# Shaping a nanobody against a KEOPS complex subunit

Our target is a KEOPS complex subunit from Methanonatronarchaeia.

Target sequence: MREPEVMGKLELETDSPEVVYGAVEPDNLPNIKTEVTDGKVVFRYTFDNIRQAIASLDDILKCVDVAEEVDSLWK

Starting nanobody, numbered sequentially along its chain: QVQLQESGGGLVQPGGSLRLSCAASGSTSSFNIWGWYRQDPGKGRELVALILNSDSPDYAGSVKGRFTISRDNAKNTVYLEMSSLKPEDTAVYYCNAYNLRRRGGREEFWGQGTQVTVSS

A model of the two together, with the target as the first chain:
């Protein structure tokens, strides 16, 4: 019996949607799609198993954190 | 063991132009965010320009329209083309890059800096 696939959507409300998108989007794997809509960054994904889902979402959120930190330096 | 090395600084008259380069060595991965910072003695570093993995650039208001950041991924190099230089642009310019690791965090790298002096 194979492990369940994990699919879903993460919507991120951020003051820096274009910076977040530009920092993370080109590194996306084929199973993750990223877009900016209505001031949000939206990640749509399908993962083969729970372990991949945990690792991949953790990586995404860490990239977002750095992108927001860097954008804050303009002040 | 990533190393960033800036070059292209020097002395130039007001209104002049310079092109800074920053080459990365020792890495096989691309960087998510490249930046140029500058610093006067006794002051903090100021972010001047950044360029994202998407090739989208952004600039500090004080240099917008005069400076252009670009990159060449094949050479792991980022550039800052500076025109219409003013005495206020005098500073040490530092290259910065982030490699956002997919597992366990981030890596940030800095160059040693290159001096730009704009003076009559």
């Amino acid at each position: 019996m194979r492990e369940p696939e994990v699919m879903g959507k993460l919507e991120l409300e951020t003051d820096s949607p274009e910076v977040v998108y530009g920092a993370v989007e080109p590194d996306n794997l084929p199973n993750i799609k990223t877009e900016v809509t209505d001031g949000k960054v939206v990640f749509r994904y399908t993962f083969d198993n729970i372990r991949q889902a945990i690792a991949s979402l953790d990586d995404i959120l860490k990239c977002v954190d750095v992108a927001e930190e860097v954008d804050s330096l303009w002040k | 063991q990533v190393q960033l090395q800036e070059s292209g600084g020097g002395l130039v008259q007001p209104g002049g132009s310079l092109r800074l380069s920053c080459a990365a060595s020792g890495s096989t991965s691309s960087f998510n965010i490249w930046g140029w910072y500058r610093q006067d003695p006794g002051k903090g570093r100021e972010l001047v320009a950044l360029i994202l993995n998407s090739d989208s650039p952004d600039y500090a208001g004080s240099v917008k329209g005069r400076f252009t950041i670009s990159r060449d991924n094949a050479k792991n190099t980022v550039y800052l083309e500076m025109s219409s230089l003013k005495p206020e642009d005098t500073a040490v310019y530092y290259c910065n890059a982030y490699n956002l690791r997919r597992r366990g965090g981030r890596e940030e790298f800095w160059g040693q800096g290159t001096q730009v002096t704009v003076s009559s």

The structures we discuss are computer models, so take every effect on binding as a prediction rather than a measurement.

## Round 1: S54Y and D58I

Following S54Y and D58I, predicted binding to the target is reduced. Both mutations sit in the binder's CDR2. S54 nestles against target G22, sharing a backbone-to-backbone hydrogen bond, while D58 rests on target W74. The variant cannot be placed reliably, so we have no new contacts to read. Tyrosine may be too bulky for such a close approach, but either mutation could be responsible. The starting design remains the running best.

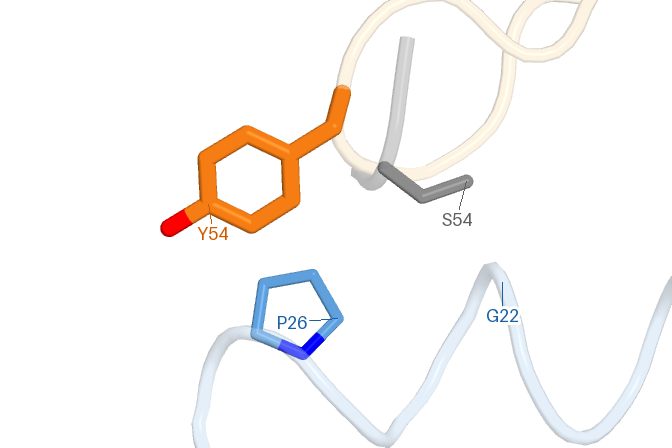
S54Y near target G22 and P26, with the variant laid onto the earlier pose, the old side chain in gray, the new in orange and target residues in blue. Dashes in these pictures mark polar contacts in a single prediction; some don't hold up in repeat predictions, and the text doesn't count them.

## Round 2: S54K

Given S54K alone, predicted binding drops. Again there is no trustworthy pose, and this time we can blame position 54. Glycine has no side chain, so target G22 lets the binder's backbone come right up to the helix. A long, charged lysine plausibly disturbs that fit. We keep serine.

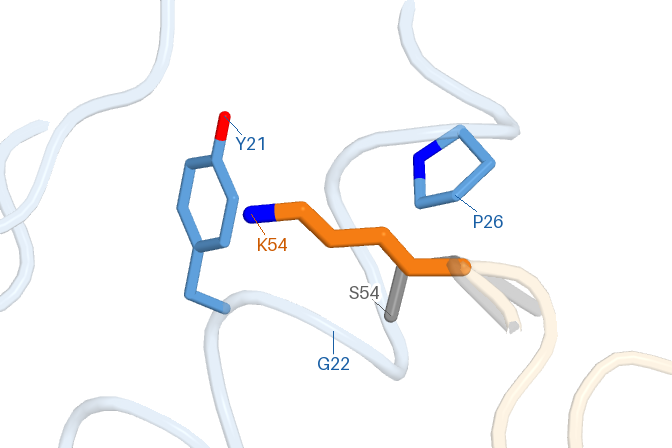
S54K beside target Y21, G22 and P26.

## Round 3: S54N and Y59S

S54N with Y59S, compared with the running best, produces tighter predicted binding. N54 keeps the backbone hydrogen bond and packing at target G22 and also reaches P26. Binder position 59, in CDR2, only grazes target W74 with either side chain. Elsewhere, binder I33 meets target A67, binder N53 meets target A23, and binder R101 forms a salt bridge with target D27.

A compact, polar asparagine seems to suit this spot, although we cannot divide the credit. Both mutations go forward.

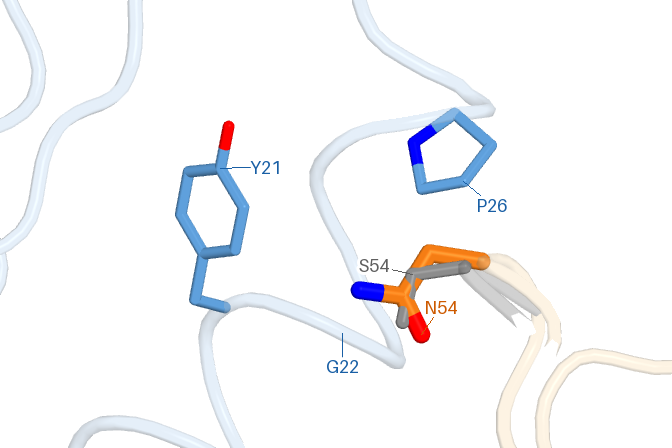
S54N beside target Y21, G22 and P26.

## Round 4: N54L and Y98F

N54L plus Y98F: a much worse binder, by prediction. We give up the asparagine at target G22 and P26, along with the hydroxyl of Y98, a CDR3 residue lying against target V66 and V70. No dependable pose emerges. Leucine is close to asparagine in size, so polarity may matter at 54, but the missing hydroxyl could matter too. Neither mutation stays.

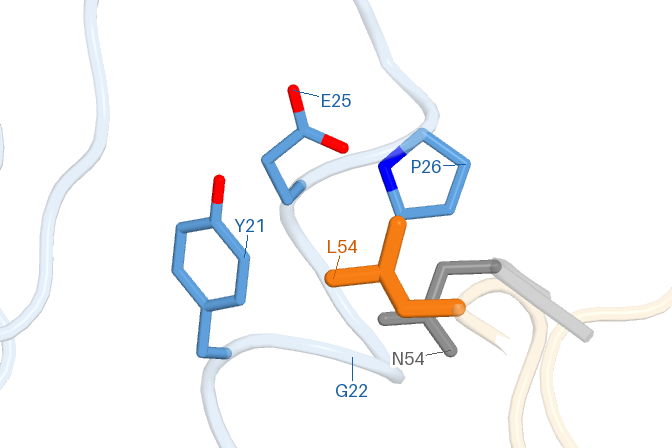
N54L among target Y21, G22, E25 and P26.

## Round 5: R102P

One would expect the R102P variant to bind the target more tightly than the running best. Yet look at what it surrenders. R102, in CDR3, lies against target D59 and forms a salt bridge with it, whereas the proline makes no lasting contact.

The gains come elsewhere. Binder N32 and I33 settle against target C63 and V66 respectively, and the backbone of binder G104 hydrogen-bonds to target K62. Proline restricts the backbone, so it may hold CDR3 in a shape worth more than the salt bridge. We carry it forward.

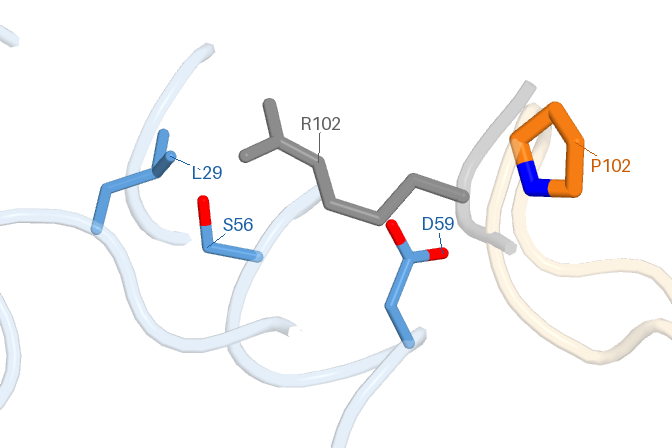
R102P with target L29, S56 and D59.

## Round 6: F31I, L52I and D55G

Following F31I, L52I and D55G, predicted binding is enhanced. Position 31 in CDR1 and position 55 in CDR2 have no persistent target contact, before or after. At 52, also in CDR2, leucine touches target V19 and G22, while isoleucine touches G22 and A23.

The binder also repositions. Its L50 reaches target V19, and its D58 and Y98 hydrogen-bond to target S16 and E69 respectively. Binder N32 loses its hydrogen bonds to target D27 and the A23 backbone, and its contact with C63. Isoleucine's branching may suit the helix surface, or glycine may relax CDR2, but nothing separates these possibilities. All three mutations enter the running best.

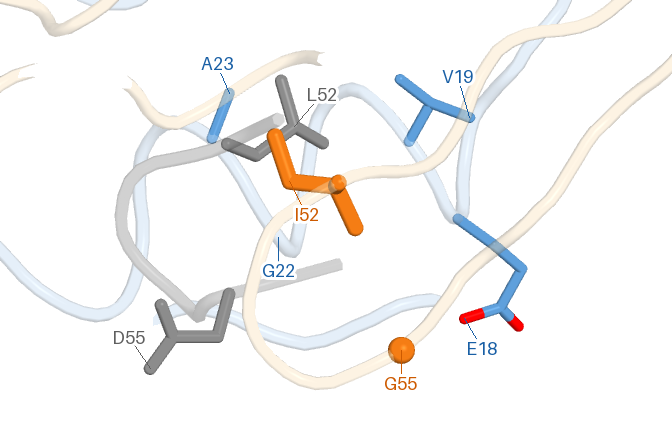
L52I and D55G with target E18, V19, G22 and A23.

## Round 7: S59Y and Y98R

Given S59Y and Y98R, predicted binding rises. The restored tyrosine at binder 59 just brushes target W74, as serine does. At 98, tyrosine lies against target E69 and hydrogen-bonds to it, while arginine leans on L73 instead. You might guess that arginine would pair with the glutamate, but here its long side chain serves for packing.

Binder N32 regains its hydrogen bond to the target's A23 backbone. In CDR3, R101 now rests against target D27 and P102 against target L29, though L100 leaves target V66. The loop may be better seated overall, and we keep both mutations without crediting either alone.

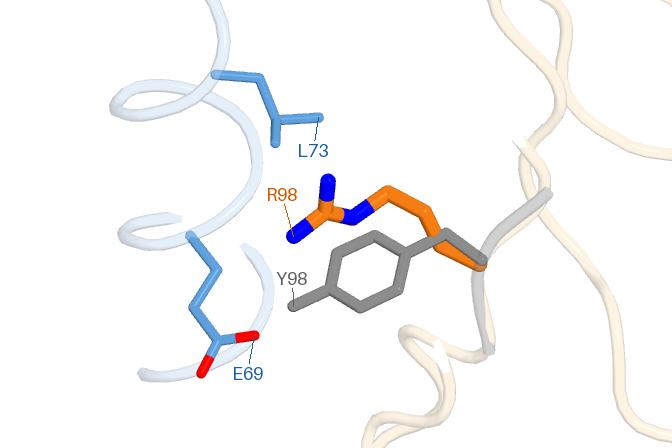
Y98R beside target E69 and L73.

## Round 8: L50F, L100M and R101N

L50F, L100M and R101N, compared with the running best, produce far looser predicted binding. In CDR2, L50 spans target V19 and W74, whereas phenylalanine keeps W74 but trades V19 for V70 and L73. In CDR3, M100 adds target D65 and V66 to leucine's contact with E69, while N101 loses arginine's contact with D27.

Binder D58 swaps its hydrogen bond from target S16 to W74, binder R98 leaves target L73 for a salt bridge with E69, and binder I52 comes off target G22. The new contacts apparently cannot replace the hold on the target's S16 to D27 stretch. We discard all three.

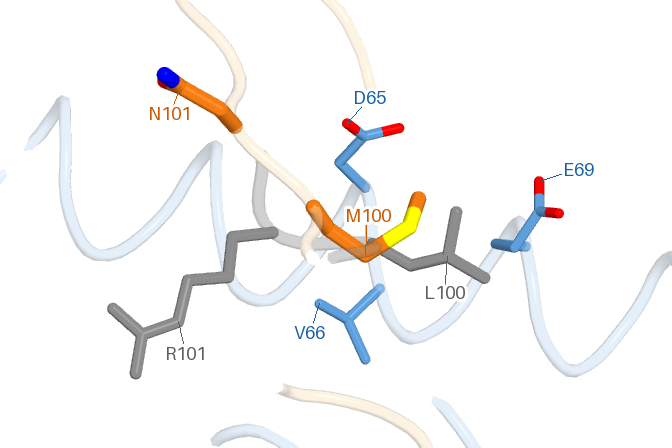
L100M and R101N with target D65, V66 and E69, the old binder laid onto the new pose.

## Round 9: P102D

P102D: a worse binder, according to the prediction. By now the proline is tucked among target V24, L29, K62 and C63, a largely nonpolar niche. Aspartate only skims K62, despite their opposite charges.

The binder moves, bringing its I33 onto target V66, E69 and V70. Three contacts on the other side disappear: binder N32 with the target's A23 backbone, binder L50 with target V19, and binder I52 with target G22. Proline probably supplies both shape and nonpolar surface, so it stays.

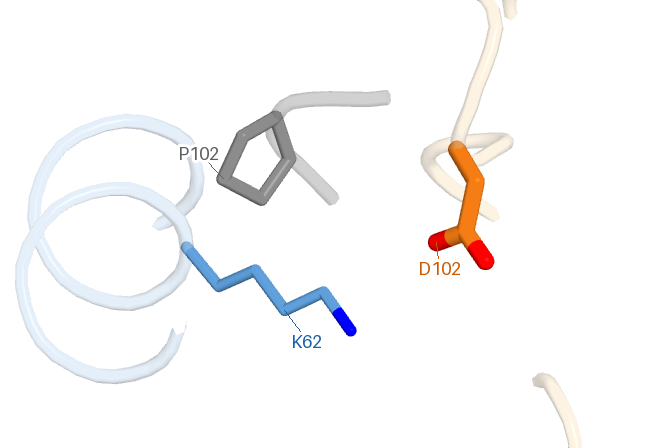
P102D near target K62, with the old binder laid onto the new pose.

## Round 10: P102K and R103G

One would expect the variant with P102K and R103G to bind more weakly than the running best. Besides emptying the proline's niche, we remove an arginine that lies along target L29 and forms a salt bridge with target D59. Neither replacement keeps a stable contact.

Again the binder slides, with its I33 meeting target E69, V70 and L73, and its N32, L50 and I52 losing the same partners as in round 9. This part of CDR3 appears to anchor the wider interface. The running best stands.

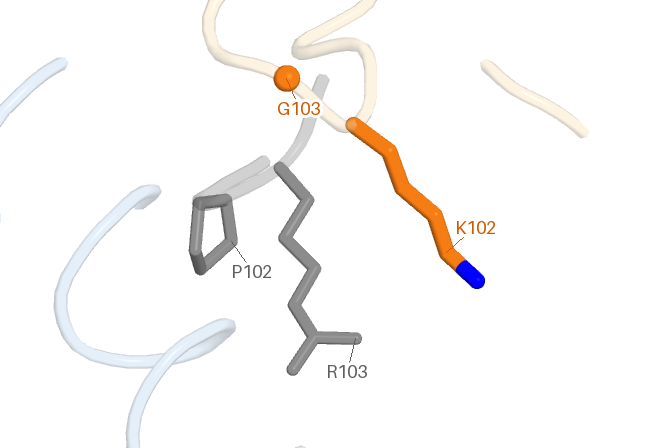
P102K and R103G, with the old binder laid onto the new pose and no target residue close enough to draw.

## Round 11: R103P

Following R103P, predicted binding is sharply reduced. With P102 intact, we can now examine its neighbour alone. The new proline replaces neither the contact with target L29 nor the salt bridge to target D59. The binder reorients, its I33 and L50 moving onto the target helix carrying E69, V70 and L73, and its hold on V19, G22 and A23 loosens.

Proline helps at 102 and hurts next door, likely because 103 needs arginine's reach and charge; consecutive prolines may also distort the loop. We retain R103.

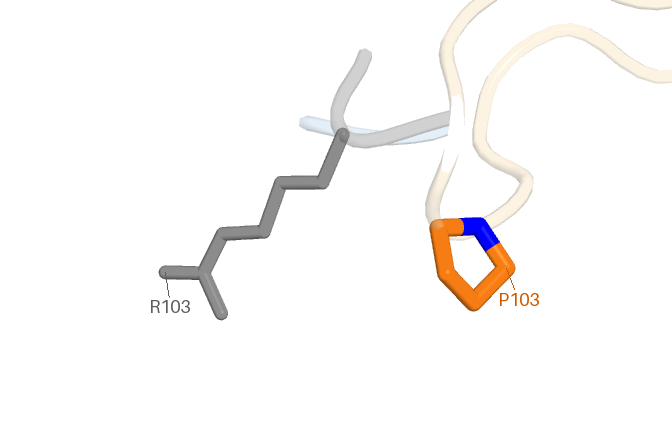
R103P, with the old binder laid onto the new pose and no target residue near enough to show.

## Round 12: N32D

Given N32D, predicted binding drops. N32, in CDR1, hydrogen-bonds to the backbone of target A23. Aspartate instead forms a salt bridge with target K62 and touches V66. As the binder resettles, its I33 gains target V66, E69 and V70, but its L50, I52 and D58 lose target V19, G22 and S16 respectively.

Asparagine can donate a hydrogen bond to a backbone carbonyl, which aspartate ordinarily cannot. The new salt bridge seems to come at the price of a better overall fit, so N32 stays.

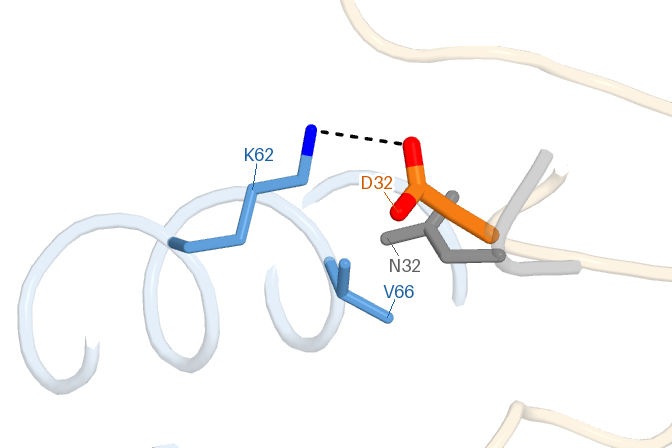
N32D with target K62 and V66, the old binder laid onto the new pose.

## Round 13: I33F, S56D and R101G

I33F, S56D and R101G, set against the running best, produce much looser predicted binding. I33, in CDR1, lightly touches target V19, A23 and V70, whereas phenylalanine presses against V70 and L73. In CDR2, D56 puts a negative charge near target E18, which serine merely brushes. G101 gives up target D27 and only grazes V66.

The binder tips toward target V70 and W74, losing the familiar contacts made by its N32, L50 and I52. Bulk, repulsion and the missing arginine could all contribute. None of these mutations goes forward.

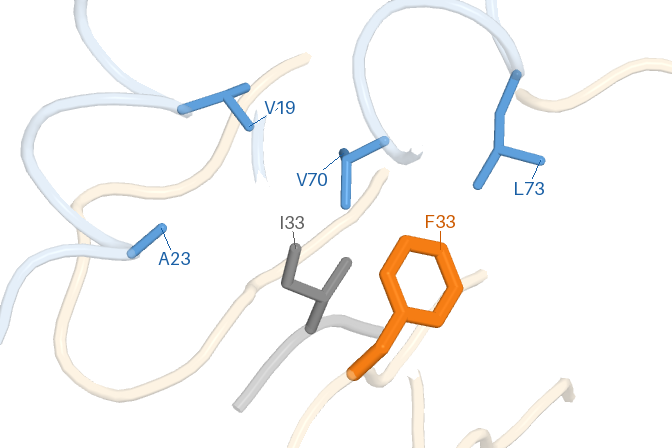
I33F among target V19, A23, V70 and L73.

## Round 14: I52V

I52V: a better binder, as modelled. Isoleucine contacts target G22 and A23, while valine, one carbon smaller, contacts V19 and G22. The starting leucine has those same partners, so the contacts alone do not explain the gain. A short, branched side chain may simply fit more comfortably against this helix. V52 joins the running best.

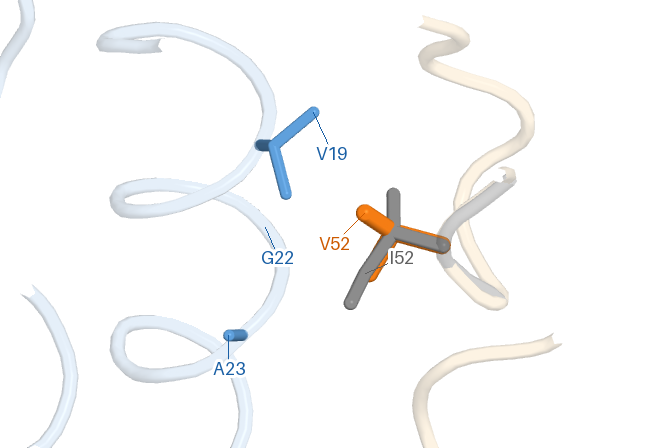
I52V beside target V19, G22 and A23.

## Round 15: L50R and R106N

One would expect the variant with L50R and R106N to bind far more weakly than the running best. L50 sits between the nonpolar target residues V19 and W74, while R106, in CDR3, lies against target E69 and forms a salt bridge with it. The variant yields no credible pose. Putting charge into a greasy patch and removing a charge partner could each be costly, and we keep neither mutation.

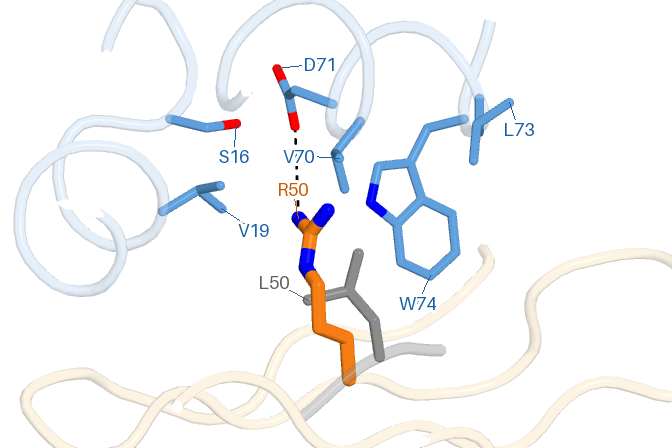
L50R with target S16, V19, V70, D71, L73 and W74.

## Round 16: R106Y

Following R106Y, predicted binding is greatly reduced. Tyrosine cannot form the salt bridge and makes only glancing contact with target E69. The binder changes position: its R98 now meets target E69, its V52 meets target A23, and its D58 hydrogen-bonds to target W74 instead of S16. Binder N32 and S56 lose target A23 and E18 respectively.

This single mutation suggests that arginine's pairing with E69 helps fix the whole orientation. R106 stays.

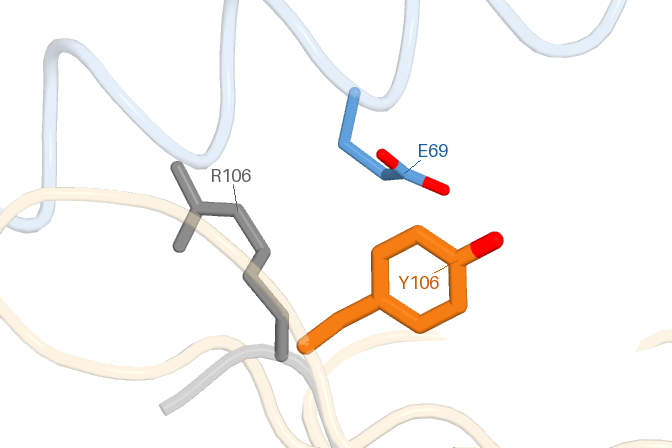
R106Y beside target E69, with the old binder laid onto the new pose.

## Round 17: S56R

Given S56R, predicted binding stays about level. Serine already rests against target E18. Arginine keeps that contact, adds a salt bridge to it and reaches Y21. The extra contacts bring no clear benefit, perhaps because restraining a flexible side chain and stripping away its water offset the attraction. We keep serine.

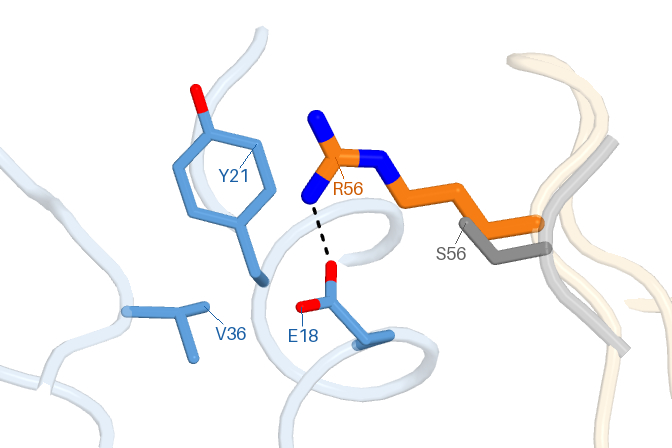
S56R with target E18, Y21 and V36.

## The design we end with

The overall best comes from round 14. It carries F31I, L52V, S54N, D55G, Y98R and R102P, with position 59 back to tyrosine. Its interface is modelled with confidence, and its predicted binding is far better than that of the start.

Final nanobody: QVQLQESGGGLVQPGGSLRLSCAASGSTSSINIWGWYRQDPGKGRELVALIVNNGSPDYAGSVKGRFTISRDNAKNTVYLEMSSLKPEDTAVYYCNARNLRPRGGREEFWGQGTQVTVSS

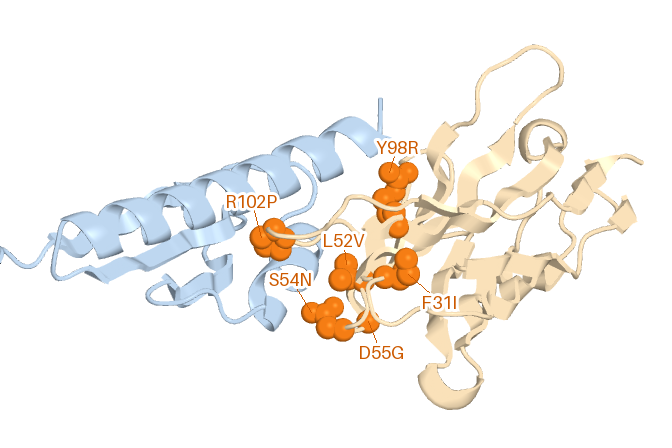
The whole final complex, with the target in pale blue, the binder in pale orange and side chains that differ from the start as orange spheres.

## What this target wants

The predictions favor a binder that holds both helical stretches of the site at once. Nonpolar side chains of modest size do much of this: framework L47 on target L73 and W74, L50 between target V19 and W74, and V52 on target V19 and G22. Polar residues help set the orientation, with binder N32 hydrogen-bonding to the target's A23 backbone and binder D58 to target S16 while resting on W74. Serine suffices at 56, opposite target E18. At 54, the favored designs carry a small polar residue, although N54 is not among the main final contacts.

In CDR3, the predictions favor proline at 102, nestled among target V24, L29, K62 and C63, and arginines at 101, 103 and 106, paired with target D27, D59 and E69 respectively. The evidence is firmest for 102, 103 and 106, each changed on its own. Binder R98 and L100 add packing against target L73 and E69 respectively.

They disfavor lysine at 54, aspartate at 32 or 102, and removing the arginines at 103 or 106. Aromatics at 33, 50 or 54, arginine at 50 and aspartate at 56 are suspect too, though seen only alongside other mutations. Above all, the predictions argue against gaining contacts around target V70 and L73 at the cost of the hold on V19, G22 and A23.